Swapping residues in a nanobody against a zinc ribbon protein

The target is a putative zinc ribbon domain-containing protein from a Flavobacteriales bacterium: MGLEKFCQSCMLPKDHEMFEKGTEQDGTENGSYCKLCYVEGEFTQQETIKSAKDMQSFVKGVLKKQGVGKVKRWFYTIGIPRLERWNKN

The starting binder is a 118-residue nanobody: EVQLVESGGGLVQPGRSLTLSCAASGFTFSTALMGWYRQAPGKQRELVAAIGRGRSAYADSVKGRFTISRDNAKNSIYLQMNSLRPEDTALYYCAAFLDEYGDDYEYWGQGTQVTVSS

The two are predicted to dock like this:
């Protein structure tokens, strides 16, 4: 069951049309995260997105604005807490 | 046009197992997000499991006990229900969540009754 196929912050699939790799501070790419989540070595929106629950709510909100139904919003976001960014010791 | 036909429900004792089946037609099956709802008397319908391309998801109340699976050759999904409890008693509906020209549509069948009682 390959969670590595997704952005390890927001669960955007790496084969999605909109996926672009995040970047480190020196400009090199980080393939674990998408560009929306990780730029120049730092996670974006850290003041409002501090937990997996915050990210789930944020992503559900984005999907809702795009017209995605409630079940699909749940399906695409329920795995977020198990991603590398959020599954800390 | 979209048809979802559930089967496999019944009366079972706590701790036993059942497998529900859902035969689907009228849409492109292999790419659809599909799942199982359940609704107990006097309760709101809840989604218990869903399966898409390459992954499955479960409600917390059934994790570790229920397994959803898909057979594209038979245009069918299944729900394997193990370690059944009285609180699993409900009418179980197969559901399909289809995109049609940017709109989400939800379809479900007639349901199959699962009753868990000693």
């Amino acid at each position: 069951m390959g969670l590595e196929k997704f952005c390890q912050s927001c669960m955007l699939p790496k084969d999605h049309e909109m996926f672009e790799k995040g970047t480190e501070q020196d400009g090199t790419e980080n393939g674990s995260y998408c560009k929306l989540c990780y730029v120049e070595g730092e996670f974006t929106q850290q003041e409002t997105i501090k937990s997996a629950k915050d990210m789930q709510s944020f992503v559900k909100g984005v999907l809702k604005k795009q017209g995605v139904g409630k079940v699909k919003r749940w399906f695409y976001t329920i795995g977020i807490p198990r991603l590398e960014r959020w599954n800390k010791n | 046009e979209v048809q979802l036909v559930e089967s496999g429900g019944g009366l079972v004792q706590p701790g036993r197992s059942l497998t529900l089946s859902c035969a689907a037609s009228g849409f492109t099956f292999s790419t659809a997000l599909m799942g199982w709802y359940r609704q107990a008397p006097g309760k709101q319908r809840e989604l218990v499991a869903a399966i898409g391309r390459g992954r499955s998801a479960y409600a917390d109340s059934v994790k570790g006990r229920f397994t959803i699976s898909r057979d594209n050759a038979k245009n069918s999904i299944y729900l394997q229900m193990n370690s059944l409890r009285p609180e699993d008693t409900a009418l179980y509906y197969c559901a399909a969540f289809l995109d049609e020209y940017g709109d989400d549509y939800e379809y479900w069948g007639q349901g199959t009754q699962v009753t868990v009682s000693s």

The site is largely helical. In the binder's CDR2 loop, R55 lies against target F6, M11, F75 and Y76, while binder L33, L47, A50 and A57 gather around target K72, W74 and F75. In CDR3, F97 meets target V71, and D104 forms a salt bridge with target K72.

Numbering runs sequentially along each chain and follows no antibody scheme. All swaps are in the binder, and each round is compared with the baseline, the best design so far. Every structure and outcome here is computed, and none is measured.

Round 1. Problem: I only have budget for variants that improve binding. Does G to I at position 52, with R to T at 55 and S to R at 56, qualify? Solution: It doesn't; predicted binding goes down. The variant has no reliable pose. Threonine is probably too short to replace R55, which touches four target side chains and hydrogen bonds to the backbone of target F75, but any of these CDR2 swaps could contribute.

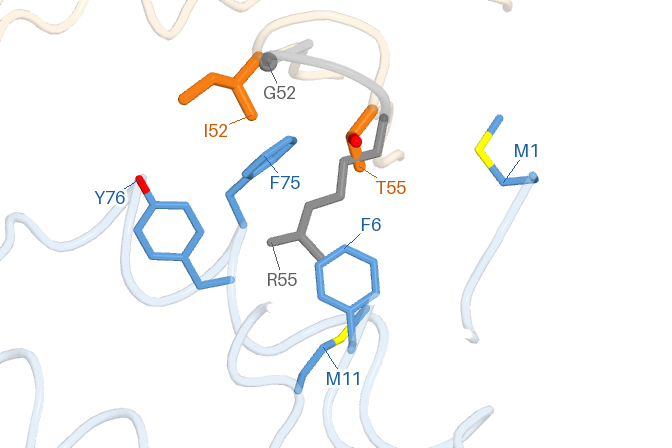
R to T at 55 and G to I at 52 on the baseline pose, with old side chains gray, new ones orange, and target M1, F6, M11, F75 and Y76 blue. These views use one predicted model apiece and draw its polar contacts as dashes; a bond that most other predictions lack is treated as absent in the text.

Round 2. Problem: What happens to binding when the binder carries L to I at position 33, A to Y at 50 and D to N at 104? Solution: Predicted binding deteriorates sharply. No convincing pose emerges. Neutral asparagine cannot keep the salt bridge to target K72, and the other two swaps may disturb the fit around target F75.

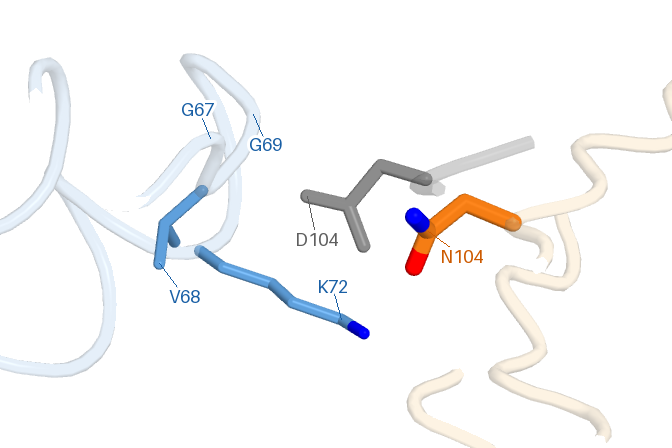
D to N at 104 on the baseline pose, with target G67, V68, G69 and K72.

Round 3. Problem: What happens in the variant with A to Y at position 50 and G to D at 52? Solution: Binding is expected to go down. The pose is uncertain, but both original residues are tiny and sit by target F75, where a large ring or a charge may be hard to accommodate.

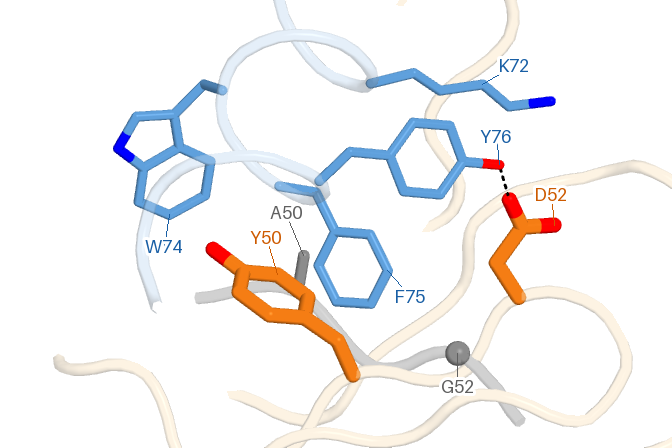
A to Y at 50 and G to D at 52, with target K72, W74, F75 and Y76.

Round 4. Problem: Does L to Q at position 33, with A to V at 59, earn a place in my budget? Solution: It doesn't; predicted binding falls. The complex cannot be placed confidently. L33 in CDR1 rests on target K72 and F75, a surface that may suit polar glutamine less well. Binder A59 only grazes target W74.

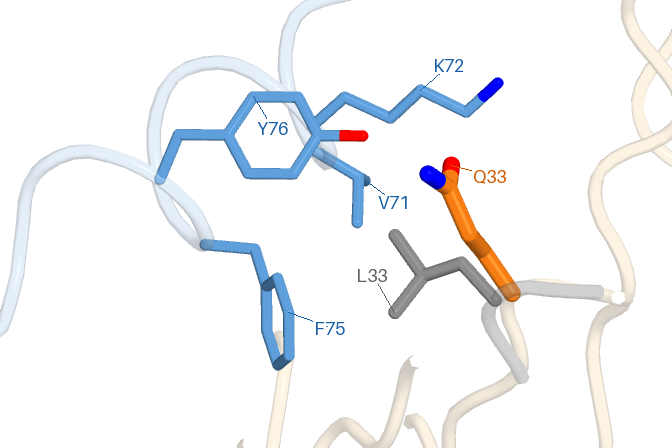
L to Q at 33 on the baseline pose, with target V71, K72, F75 and Y76.

Round 5. Problem: What happens when the binder carries A to L at position 57, F to W at 97 and D to I at 104? Solution: Modelled binding deteriorates. Again there is no dependable pose. Isoleucine removes the charge that pairs with target K72, while the larger residues at 57 and 97 may crowd target W74, F75 and V71.

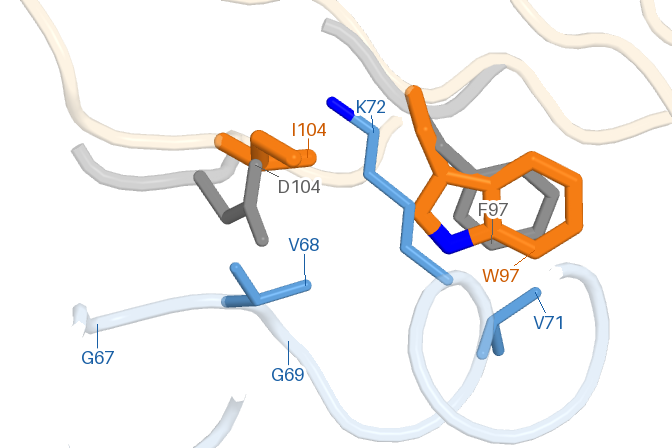
D to I at 104 and F to W at 97 on the baseline pose, with target G67, V68, G69, V71 and K72.

Round 6. Problem: What happens in the variant with G to L at position 54 and Y to S at 58? Solution: Predicted binding goes up, and this becomes the baseline. Glycine at 54 in CDR2 only brushes target M1, whereas leucine settles against target F6. Covering that ring plausibly helps, though the swaps are not tested separately. Binder S58 keeps a faint contact with target W74.

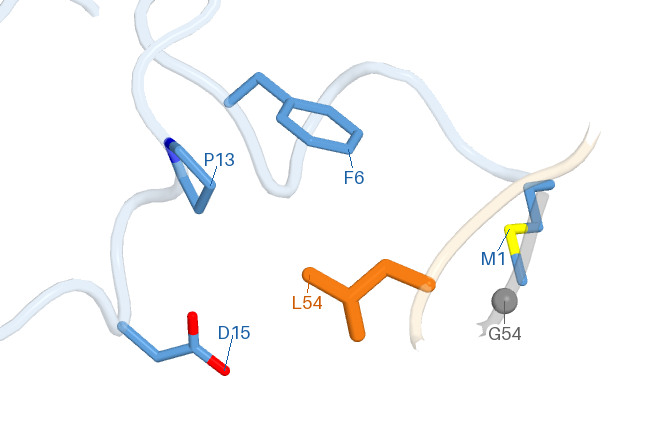
G to L at 54, with target M1, F6, P13 and D15.

Round 7. Problem: I can only fund improvements. Does G to P at position 52, with R to Y at 55 and S to T at 58, qualify? Solution: It doesn't; predicted binding drops steeply. With no trustworthy pose, the cause is unclear. Proline may distort CDR2 just as the loop gives up the arginine that hydrogen bonds to target F75.

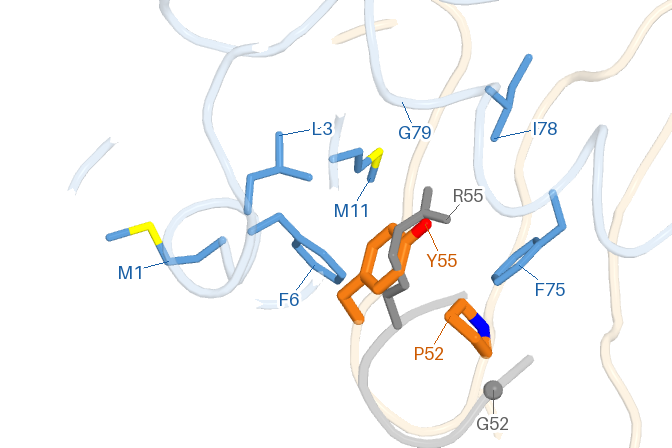
R to Y at 55 and G to P at 52, with target M1, L3, F6, M11, F75, I78 and G79.

Round 8. Problem: What happens when the binder carries L to V at position 33, G to S at 52 and L to R at 54? Solution: Computed binding deteriorates. Binder V33 keeps leucine's partners, and S52 leans on target F75. Binder R54, however, leaves target F6 for target P13 and D15, while binder R53 loses its own salt bridge to D15. The variant seems to surrender a hydrophobic contact merely to exchange salt bridges.

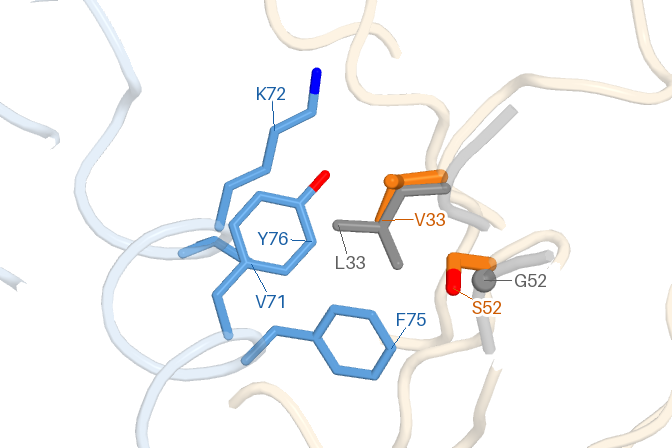
L to V at 33 and G to S at 52, with target V71, K72, F75 and Y76.

Round 9. Problem: What happens in the variant with A to L at position 50 and S to W at 58? Solution: Predicted binding stays about level, so the baseline stands. Binder L50 reaches target W74 as well as F75, while binder W58 finds no lasting partner. Binder D99 gains a salt bridge to target K72, but binder L47 loses target V71, so the changes may cancel.

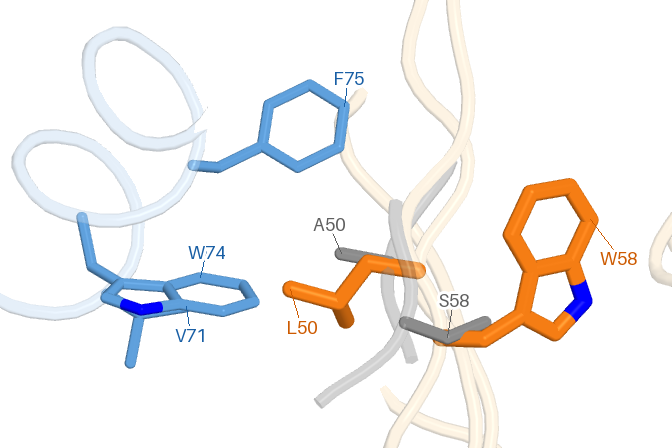
A to L at 50 and S to W at 58, with target V71, W74 and F75.

Round 10. Problem: Is R to F at position 53, with S to R at 56, worth my budget? Solution: It isn't; predicted binding goes down. Phenylalanine forfeits the salt bridge to target D15, and binder L54 slips off target F6. These losses probably matter, since position 56 only skims target F75 before and after.

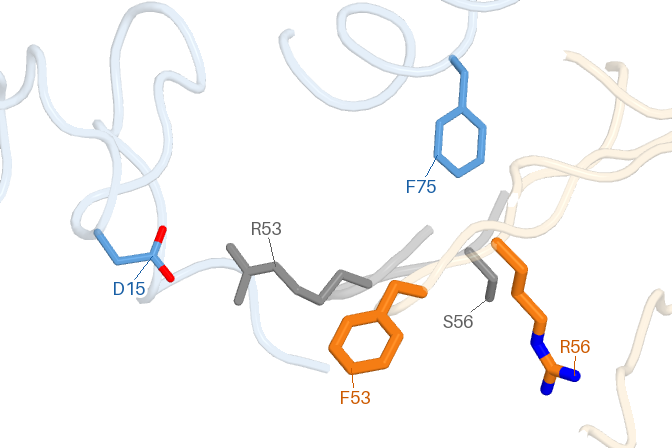
R to F at 53 and S to R at 56, with target D15 and F75.

Round 11. Problem: What happens when the binder carries T to D at position 31, R to F at 55 and Y to E at 105? Solution: Predicted binding improves, and all three swaps enter the baseline. Binder F55 gives up arginine's hydrogen bond but keeps target F6, M11 and F75 and adds target L3, I78 and G79. A ring in this hydrophobic pocket is a plausible explanation, though not an isolated one; positions 31 and 105 make no stable contact. In CDR3, F97 and D99 gain contacts with target K72 as binder D104 loosens its hold.

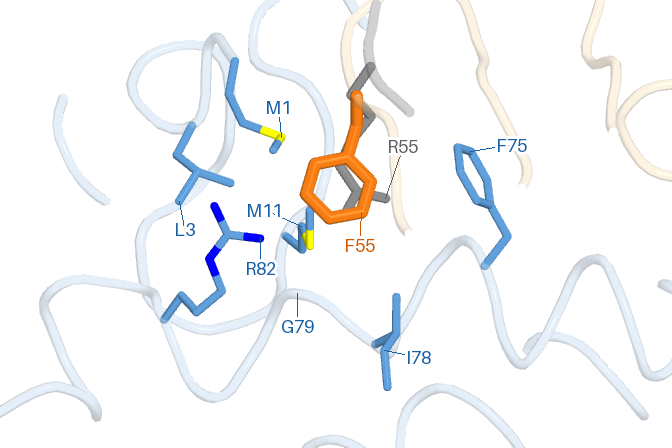
R to F at 55, with target M1, L3, M11, F75, I78, G79 and R82.

Round 12. Problem: What happens in the variant with G to L at position 52 and E to M at 100? Solution: Binding is expected to fall a long way. No credible pose remains. In the baseline, binder E100 makes a backbone hydrogen bond to target Y76, which methionine could in principle keep. Suspicion therefore leans toward the added bulk at 52, beside target F75.

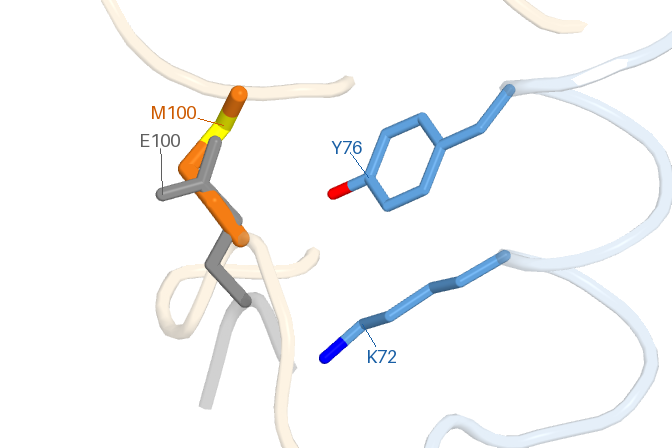
E to M at 100, with target K72 and Y76.

Round 13. Problem: My budget covers only gains. Does D to N at position 99, with D to S at 103, qualify? Solution: It doesn't; modelled binding declines. Binder N99 keeps the backbone hydrogen bond to target K72, but position 103 loses its backbone bond to target G67, and binder G102 loses those to target G69 and K72. The aspartates may help shape CDR3 for these bonds.

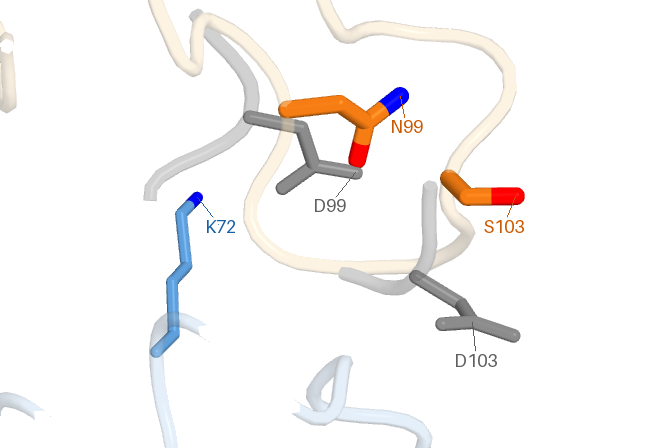
D to S at 103 and D to N at 99 near target K72, with the baseline binder laid onto the new pose.

Round 14. Problem: What happens when the binder carries I to F at position 51 and D to V at 103? Solution: Predicted binding deteriorates badly. CDR3 loses backbone bonds to target G67 and G69, although binder Y37 gains target V71 and binder D104 forms a salt bridge to target K72. Position 51 hardly meets target F75 in either form, so the contacts do not explain the size of the drop.

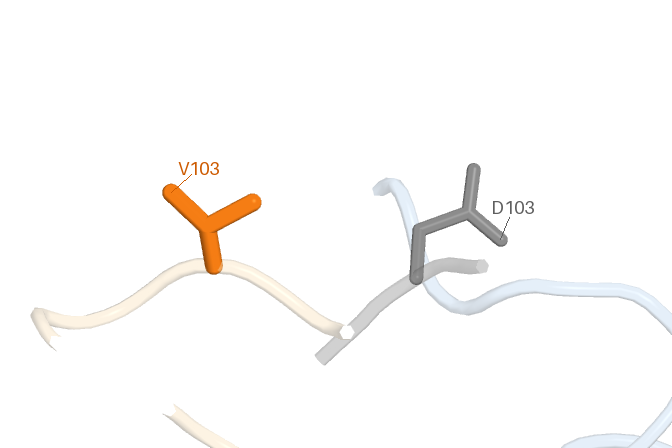
D to V at 103, with the baseline binder laid onto the new pose and no target residue close enough to draw.

Round 15. Problem: What happens in the variant with L to V at position 54 and D to F at 103? Solution: Computed binding goes down. Valine still touches target K5 and F6, so the trouble probably lies in CDR3. Backbone bonds from binder positions 99, 100 and 103 to target K72, Y76 and G67 disappear, and new bonds from binder D104 apparently fail to compensate.

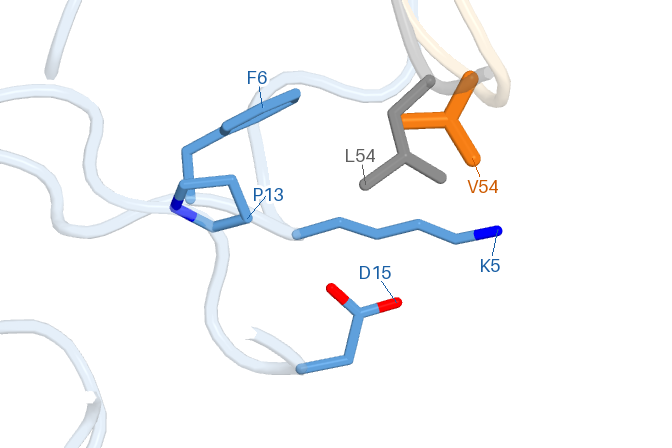
L to V at 54, with target K5, F6, P13 and D15.

Round 16. Problem: Does S to R at position 56, with E to P at 106, qualify for my budget? Solution: It qualifies; predicted binding goes up, and both swaps join the baseline. The contacts do not say why. Position 56 still only grazes target F75, position 106 has no steady partner, and binder F97 loses target V71. Proline might stiffen the base of CDR3, but that is conjecture.

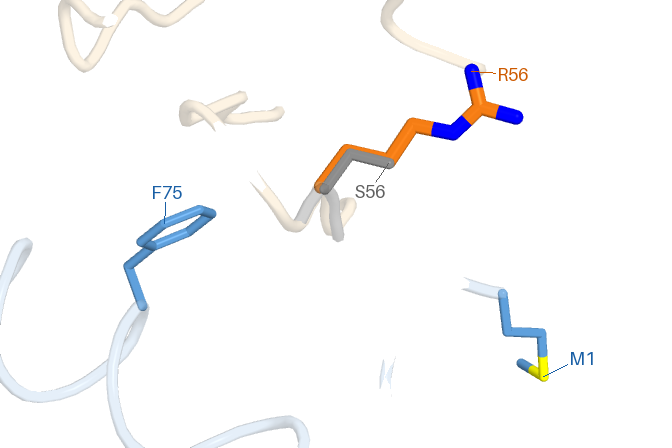
S to R at 56, with target M1 and F75.

Round 17. Problem: What happens when the binder carries F to R at position 55 and S to Y at 58? Solution: Predicted binding deteriorates. Arginine hydrogen bonds to the backbone of target Y76 but abandons target L3, M11, I78 and G79, and binder E100 and Y101 lose their hold on that tyrosine. Position 58 stays marginal beside target W74, which suggests that the pocket prefers phenylalanine at 55.

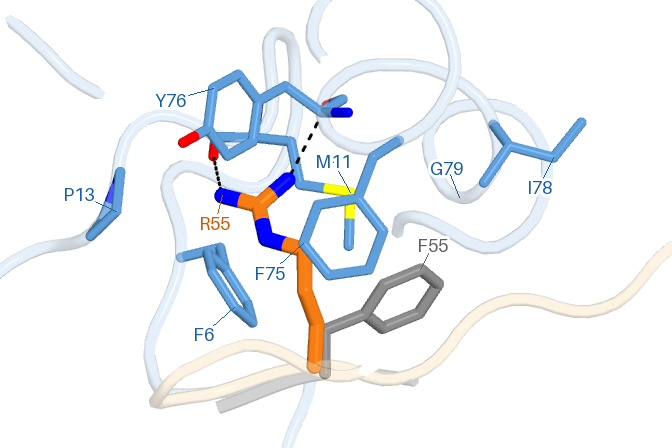
F to R at 55, with target F6, M11, P13, F75, Y76, I78 and G79.

Round 18. Problem: What happens in the variant with R to W at position 56 and G to Q at 102? Solution: Binding is expected to stay roughly put, and the baseline is kept. Position 56 remains at the edge of target F75. Binder Q102 loses the backbone bond to target K72, but binder E100 switches to that lysine from target Y76. Nearby packing gains and losses seem to balance.

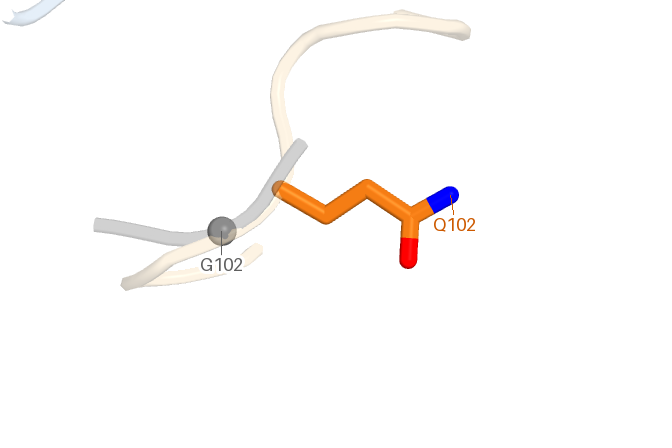
G to Q at 102, with the baseline binder laid onto the new pose and no target residue within drawing range.

The best design is the round 16 baseline, which combines the swaps of rounds 6, 11 and 16. It is predicted to bind far better than the start, with moderate confidence in the modelled interface.

Its sequence is: EVQLVESGGGLVQPGRSLTLSCAASGFTFSDALMGWYRQAPGKQRELVAAIGRLFRASADSVKGRFTISRDNAKNSIYLQMNSLRPEDTALYYCAAFLDEYGDDEPYWGQGTQVTVSS

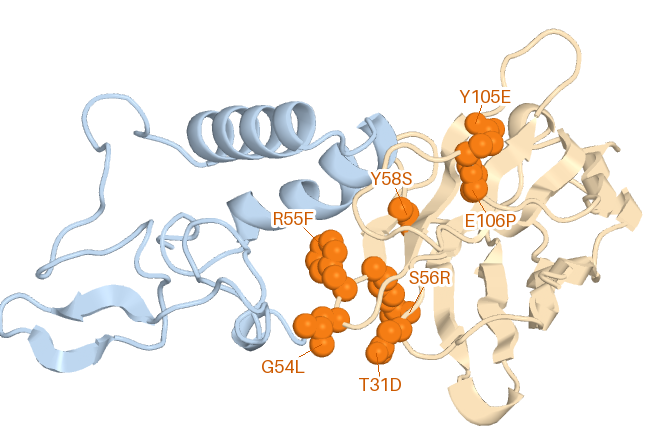
The whole final complex, with the target pale blue, the binder pale orange and side chains that differ from the start as orange spheres.

The predictions favor a binder that covers the target's hydrophobic surface with CDR2: phenylalanine at 55 among target L3, F6, M11, F75, I78 and G79, and leucine at 54 against target K5 and F6. Arginine at 53 supplies a positive charge for target D15. Nonpolar binder L33, L47, A50, A57 and F97 surround target V71, K72, W74 and F75. In CDR3, positions 99, 100 and 102 make backbone hydrogen bonds to target K72 and Y76, and the ring of binder Y101 lies on target V68 and Y76.

The predictions also favor keeping binder L33, G52 and D103, since every variant that replaces one fares worse, though always alongside other swaps. They argue against losing the charge at 53, putting arginine at 54 or 55, and disturbing the CDR3 backbone bonds.